# Minibinder variants against a DUF493 domain-containing protein

The target is a DUF493 domain-containing protein from Acidiferrobacter.

Target sequence: MATNGHDGKAPEILTFPCTIDIKAVGKHSPRFEALVHEIVSRHIGPQDLLSCTSRESRGGNYLAITLTIRATARTQLDAIYEALSARPEVLMAL

Starting binder: MKIKSKRKLTLKEIKKDPIYKKVKKQIKKLINSPSENKAVARKLRNPEYDSPYSVLIFLDKKKDEFTIIEWPNDEDENDPEKELDFLFDLLEKQ

Co-folded model of the target and the binder:
Amino acid sequence: MATNGHDGKAPEILTFPCTIDIKAVGKHSPRFEALVHEIVSRHIGPQDLLSCTSRESRGGNYLAITLTIRATARTQLDAIYEALSARPEVLMAL
Amino acid sequence: MKIKSKRKLTLKEIKKDPIYKKVKKQIKKLINSPSENKAVARKLRNPEYDSPYSVLIFLDKKKDEFTIIEWPNDEDENDPEKELDFLFDLLEKQ
């Protein structure tokens, strides 16, 4: 059965280490990218941040920061999402 | 993507809603946030979370009113940027 990973059936099991994209969405501000970058970098090894890109909403009011990382454990990912979610500046972490 | 459900609930009503178990942490974050009237939203990306729907939550603190928006997970998982476009559009509308 070819689920699209969004079918809502079974959770996918991540095999570690793996490469994963983490997206953080917030209001557009000059400090938002640096904030997200700093939070994620605290939870990964110095060579495990593979890329950091940004994208604005069409109206320009929102910003999405995508970090591509090498993740080594499920608990590491959970800690990253928890840290991002603790910030009021981060509206969503995907 | 099409919105499956959009509903406005008070805190009392949301605690009785089946969604509450899935979003209790996000509800507490919204209530305790020092931010203005604007919503804080969370979409969960957790492999153990078995849900056919994504959820976005807004709180209007002046009205003490939550808006809960649900939509089916993207069946076409090849296009994560399309989901981001959809989320940006929802955020810009609020």

All structures and binding outcomes here are computed, not measured.

## Binder strand 3 and the loops

Round 1 makes P52A in the binder's strand 3, where the proline has no lasting contact with the target. The variant is predicted to bind about as well as the starting design, which remains the incumbent, the best design so far. The pose shifts and binder K43 meets target H6, but A52 stays off the interface, which may be why little changes.

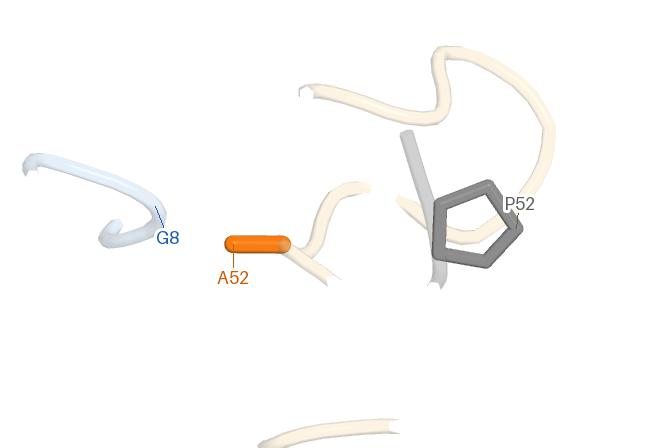
P52A near target G8, with the old binder overlaid on the new pose; the old side chain is gray, the new one orange and target residues blue. Here and below, any dashes link polar atoms that lie close in one sampled model; only those that persist from model to model count as bonds in the text.

Round 2 combines E48I+L56D, in a loop and strand 3; neither original residue steadily touches the target. The predicted consequence is a large loss of binding, and the pair is dropped. The variant cannot be placed reliably on the target. A charge at hydrophobic position 56 might disturb the binder's fold, but the two effects are not separated.

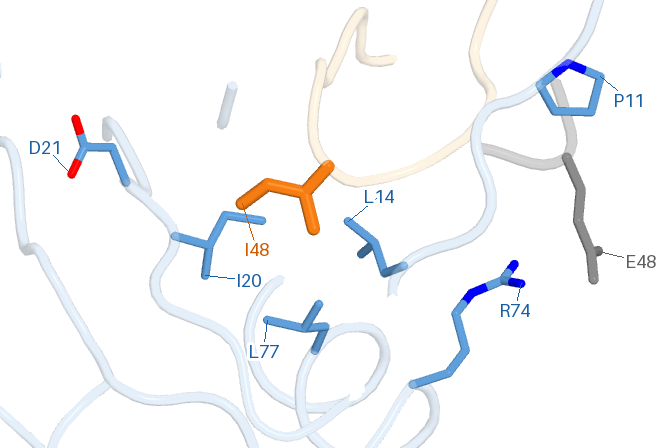
E48I, with the variant overlaid on the earlier pose, near target P11, L14, I20, D21, R74 and L77.

Round 3 tries E48P+D74L, replacing two acidic loop residues that lack stable target contacts. In the prediction, the pair appears binding-neutral, and the incumbent stays. Neither new residue engages the target, so these charges probably matter little to the interface.

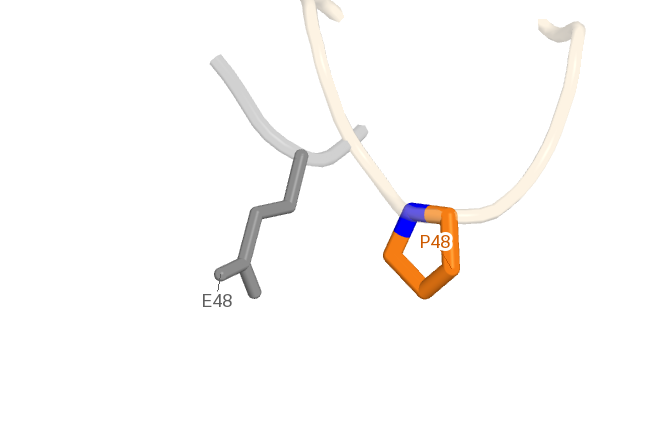
E48P, with the old binder overlaid on the new pose and no target residue close enough to draw.

## The end of binder helix 3

Round 4 makes E92L. The glutamate hydrogen-bonds to target S57 and N61 and rests against G59 and Y62. According to the structural model, the mutation decreases binding, and it is not kept. L92 touches only target Y62, the pose shifts, and binder E81 loses its salt bridge to target K23. The likely cause is that leucine cannot accept this polar loop's hydrogen bonds.

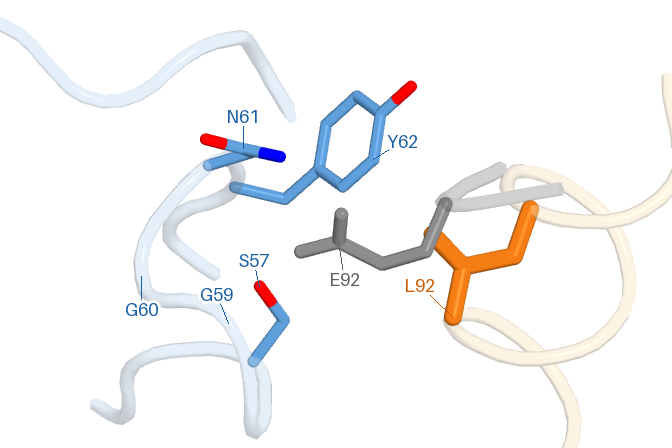
E92L beside target S57, G59, G60, N61 and Y62.

## Binder strands 2 and 3

Round 5 pairs K43S+F58W. Binder K43 only grazes target M92 and L94, and F58 has no steady contact. With this pair, the binder ends up with better predicted binding and becomes the incumbent. W58 reaches target L91, while S43 has no lasting partner. In the shifted pose, binder Q26 hydrogen-bonds to target D7 and binder S35 meets target P88. The larger ring plausibly extends the hydrophobic interface, though neither mutation is tested alone.

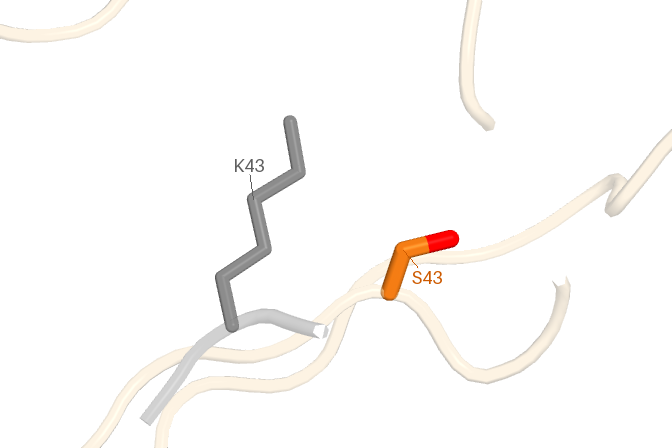
K43S, with the old binder overlaid on the new pose and no target residue within drawing range.

Round 6 makes A41Q in strand 2, where alanine brushes target H6, D7 and M92. Carrying it, the binder is expected to attach more firmly, and the mutation is kept. Q41 lies against target H6 and forms a backbone-to-backbone hydrogen bond with D7, while binder E83 gains a hydrogen bond to target N4. The benefit may come from settling the target's N-terminal segment, which need not require glutamine specifically.

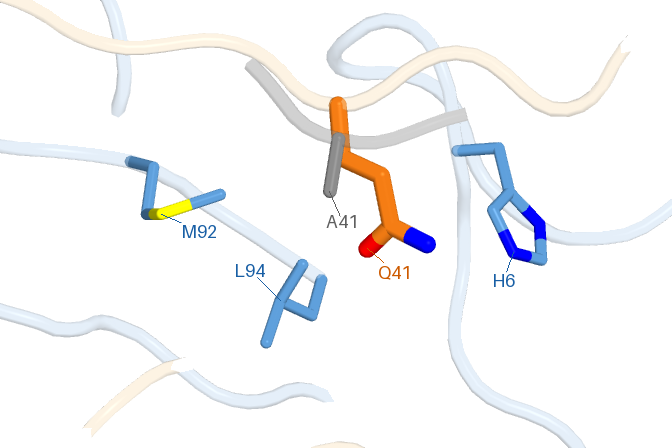
A41Q with target H6, M92 and L94.

## Binder helix 3 and the preceding loop

Round 7 tests S43K+F88Y. Binder S43 skims target H6, while F88 nestles against target R55, E56, S57, Y62, L63 and A64. According to the prediction, the variant binds worse than the incumbent, and it is set aside. K43 makes no steady contact. Y88 hydrogen-bonds to the backbone of target R55 and A64 but leaves L63. Binder E83 also loses target N4, and binder D89 its salt bridge to target R58. A hydroxyl may suit this site poorly, though the lysine could share the blame.

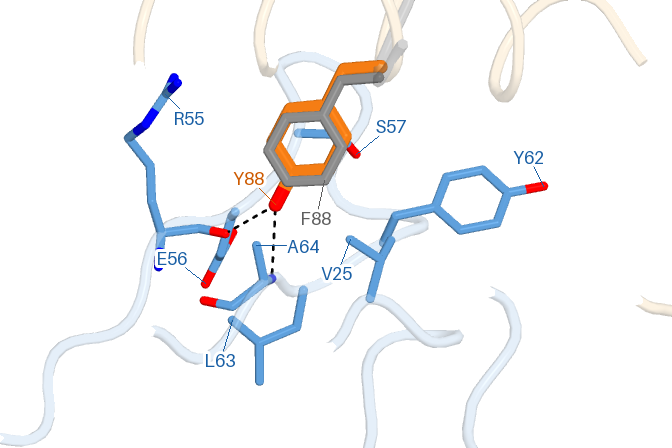
F88Y among target V25, R55, E56, S57, Y62, L63 and A64.

Round 8 makes L84I, at a leucine touching target K23, R55 and A64. The computed result is a large loss, so the incumbent stands. I84 retains target K23 and R55 but not A64. Branching closer to the backbone may fit poorly in this particular design, although the contact change hardly explains so large an effect.

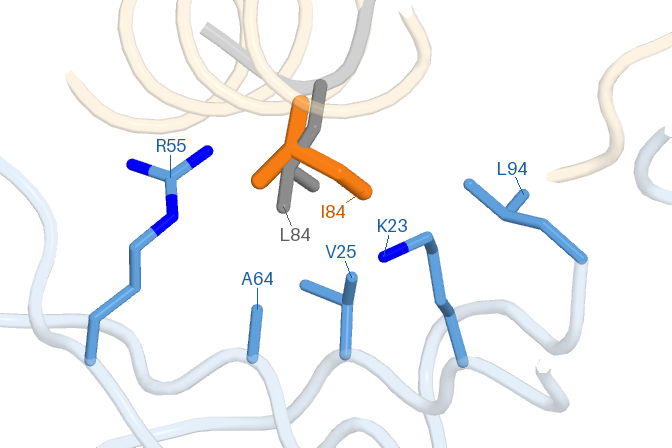
L84I with target K23, V25, R55, A64 and L94.

Round 9 makes D79E, at a loop residue with no persistent target contact. Taken on its own, it appears to disfavor binding in the model and is not kept. E79 makes no steady contact either. Binder Q41 slips off the side of target H6, and binder L91 trades target L91 for M92. Any effect seems indirect, and the contacts offer no clear cause.

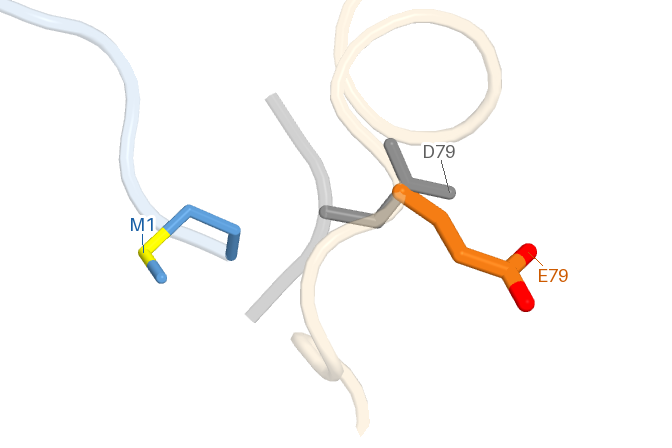
D79E near target M1.

## Around target M92 and L94

Round 10 makes A39G in strand 2. The alanine pairs its backbone with target L91 and sits against L91 and M92. The model indicates decreased binding, and alanine stays. G39 preserves the backbone bond but loses the nonpolar contacts, and binder Q41 lets go of target H6 and D7. Removing the methyl group probably leaves a gap and loosens the strand.

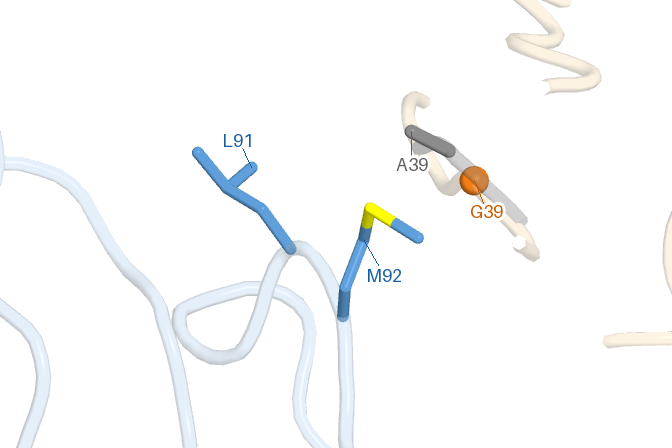
A39G against target L91 and M92.

Round 11 makes E83A in helix 3, removing a glutamate that hydrogen-bonds to target N4 and H6. The binder ends up binding better in the prediction, giving a new incumbent. A83 only lightly touches target M92 and L94, but binder P80 now meets target K23, and binder L87 and F88 reach target V25. Removing a charge beside this hydrophobic patch may let the helix seat more closely, outweighing the lost hydrogen bonds.

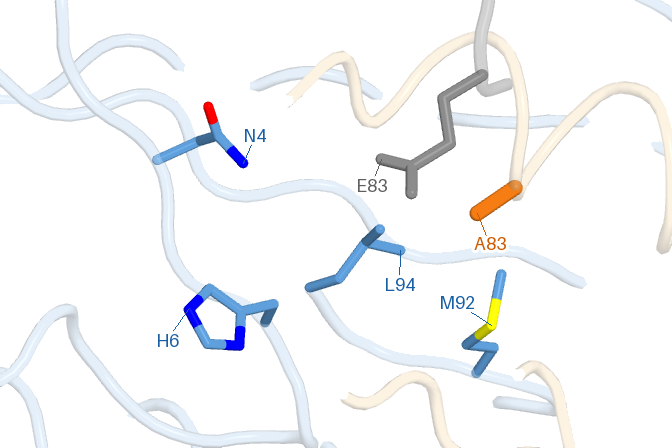
E83A with target N4, H6, M92 and L94.

Round 12 combines V40I+L84I. Binder V40 has only glancing contact with target D7 and M92, and L84 now rests on target R55 and A64. With both mutations, the binder is expected to hold more firmly, and both carry forward. I40 leans on target D7, and I84 contacts target K23, V25 and A64.

L84I alone is predicted to be far worse in round 8, so context evidently matters. E83A may have positioned the helix to suit isoleucine, or V40I may supply the gain; these variants cannot distinguish the two.

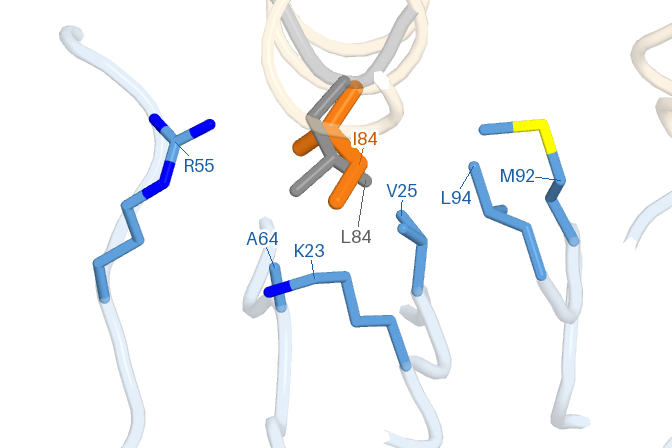
L84I among target K23, V25, R55, A64, M92 and L94.

## The binder's aromatic residues and both ends of helix 3

Round 13 tries W58V+F88I. Binder W58 touches target L91, and F88 spans target V25, E56, S57, Y62, L63 and A64. The variant is predicted to bind far worse than the incumbent and is discarded. V58 no longer reaches the target, I88 keeps only target S57 and Y62, and the pose shifts. The smaller side chains probably cannot fill the space the rings occupy, though each one's share is unknown.

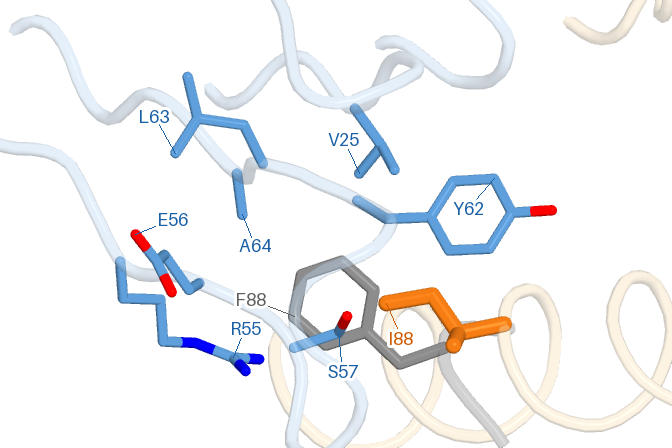
F88I with target V25, R55, E56, S57, Y62, L63 and A64.

Round 14 tests Q41A+P80A. Binder Q41 shares a backbone hydrogen bond with target D7, and P80 touches target N4, K23 and L94. The computed effect on binding is about nil, so the incumbent stays. A41 keeps the backbone bond, A80 keeps target N4 and K23, and binder I84 picks up target L94. By this stage, the glutamine side chain seems dispensable.

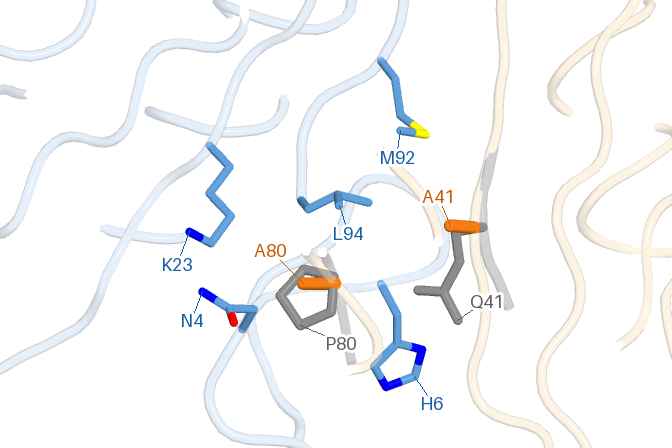
Q41A+P80A with target N4, H6, K23, M92 and L94.

Round 15 makes E92T. The glutamate now hydrogen-bonds to target S57 and N61 and to the backbone of G59, G60 and N61, and touches Y62. By itself, the mutation appears to strongly disfavor modelled binding, and it is rejected. T92 holds no steady contact, the pose shifts, and binder Q26 and K29 lose target D7. Together with E92L, this suggests the loop needs both reach and hydrogen-bond acceptors: threonine is polar but too short.

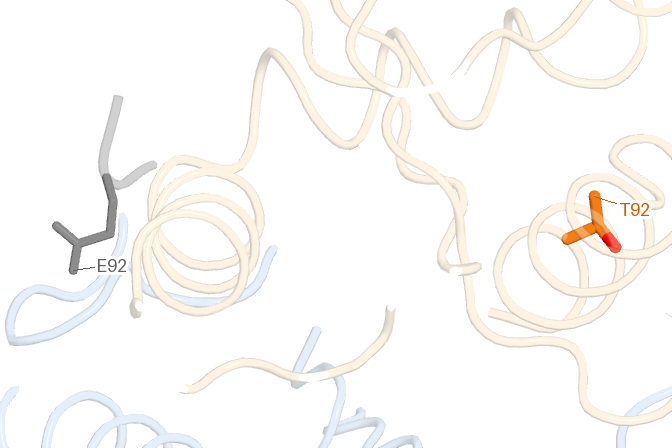
E92T, with the old binder overlaid on the new pose and no target residue near enough to show.

Round 16 makes P80I at the start of helix 3, where proline contacts target N4, K23 and L94. According to the structural model, binding decreases, so proline stays. I80 keeps target K23 and L94 but loses N4, and binder Q41 loses its backbone bond to target D7. Since alanine is tolerated in round 14, bulk is a likelier problem than the missing proline ring.

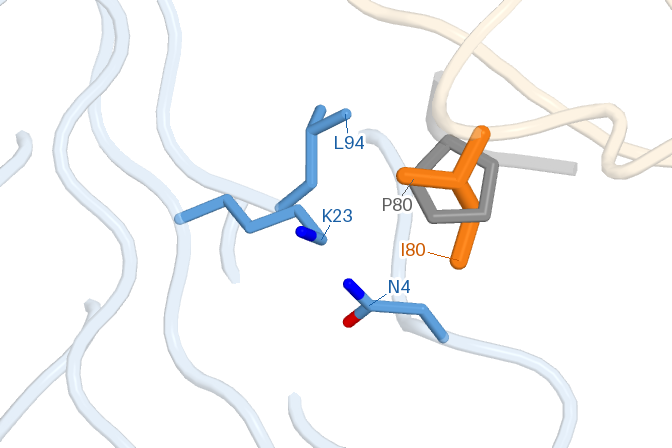
P80I beside target N4, K23 and L94.

## Binder strand 2 and the flanking helices

Round 17 pairs A39I+I84Q. Binder A39 bonds to the backbone of target L91 and touches M92, while I84 sits against target K23, V25 and A64. The binder ends up with far worse predicted binding, and neither mutation is kept. I39 retains its contacts and also presses on target L91. Q84 hydrogen-bonds to target K23 and still touches A64, but leaves V25. A polar amide probably suits this nonpolar site badly, although crowding at position 39 could contribute.

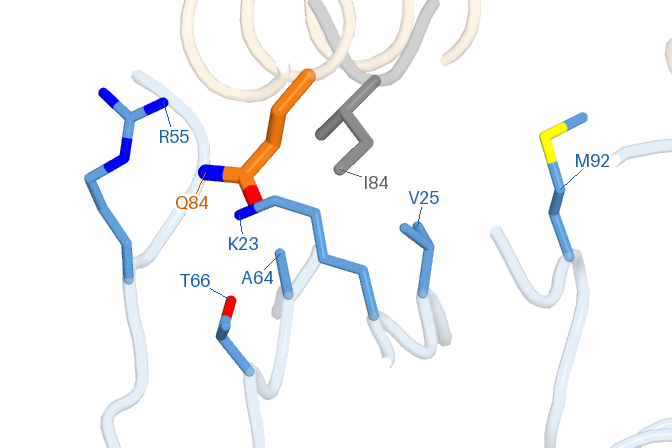
I84Q among target K23, V25, R55, A64, T66 and M92.

Round 18 makes I40Q, at the isoleucine resting on target D7. Carrying it, the binder is expected to attach about as firmly, and the incumbent remains. Q40 merely brushes target H6 and D7. Binder Q26 and Q41 lose their hydrogen bonds to target D7, while binder I84 gains target L94. These D7 contacts seem either minor or easily compensated.

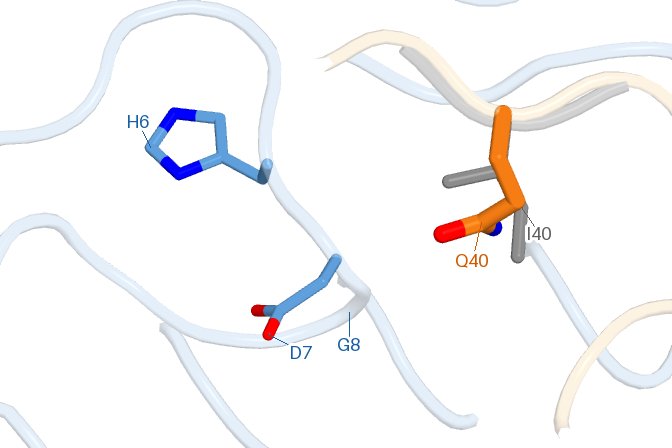
I40Q near target H6, D7 and G8.

Round 19 combines Q26D+Q41H. Both glutamines hydrogen-bond to target D7, Q26 from helix 2 and Q41 through its backbone. According to the prediction, the variant binds much like the incumbent, which stays. D26 has no stable contact, H41 touches target L94 along with binder I84, and binder K29 and I40 lose target D7. The new packing may offset the losses, again suggesting that the hold on D7 is negotiable.

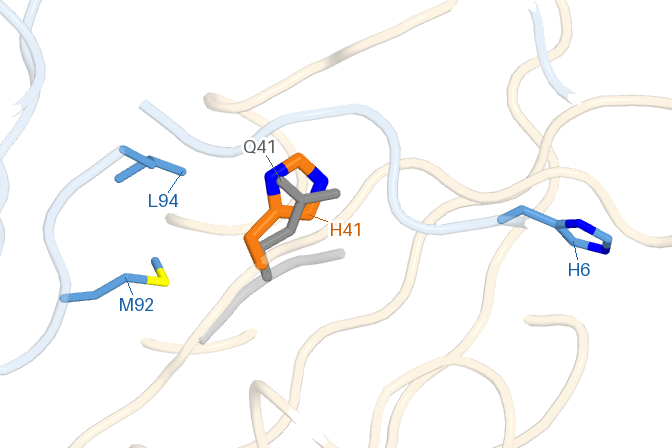
Q41H with target H6, M92 and L94.

## The whole interface

The overall best is the round 12 design, carrying V40I+A41Q+K43S+F58W+E83A+L84I. It is predicted to bind far better than the start, and its interface is modelled with confidence.

Final binder: MKIKSKRKLTLKEIKKDPIYKKVKKQIKKLINSPSENKAIQRSLRNPEYDSPYSVLIWLDKKKDEFTIIEWPNDEDENDPEKAIDFLFDLLEKQ

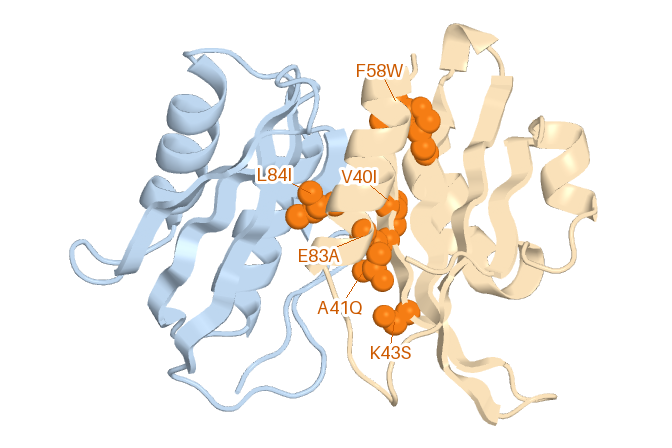
The final complex, with the target pale blue, the binder pale orange and side chains that differ from the start as orange spheres.

## What the target wants from a binder

The predictions favor a hydrophobic face on helix 3 with acidic residues at its edges. Binder I84, L87, F88 and L91 cover target V25, Y62, A64, L91 and M92. Phenylalanine fares best at binder position 88, though its alternatives appear only in paired mutations. Position 84 suits an aliphatic side chain, with leucine or isoleucine preferred according to context. Binder E81 and D85 form salt bridges with target R55, and E81 also with K23, but neither is varied. The clearest polar preference is glutamate at binder position 92, reaching the target's S57–N61 loop.

On the binder's sheet, the predictions favor alanine at 39, pairing its backbone with target L91 and touching M92, and probably a large aromatic at 58 against target L91. Binder K38 adds hydrogen bonds to the backbone of target S85, R87 and V90. Binder positions 26, 40 and 41, facing target D7, tolerate the substitutions tried in the best design.

The predictions also favor small, uncharged residues at binder positions 80 and 83. They argue against glycine at 39, glutamate at 79, isoleucine at 80, and leucine or threonine at 92. On the weaker evidence of paired mutations, they also discourage a charge at 56, a polar side chain at 84 and shrinking the aromatics at 58 and 88.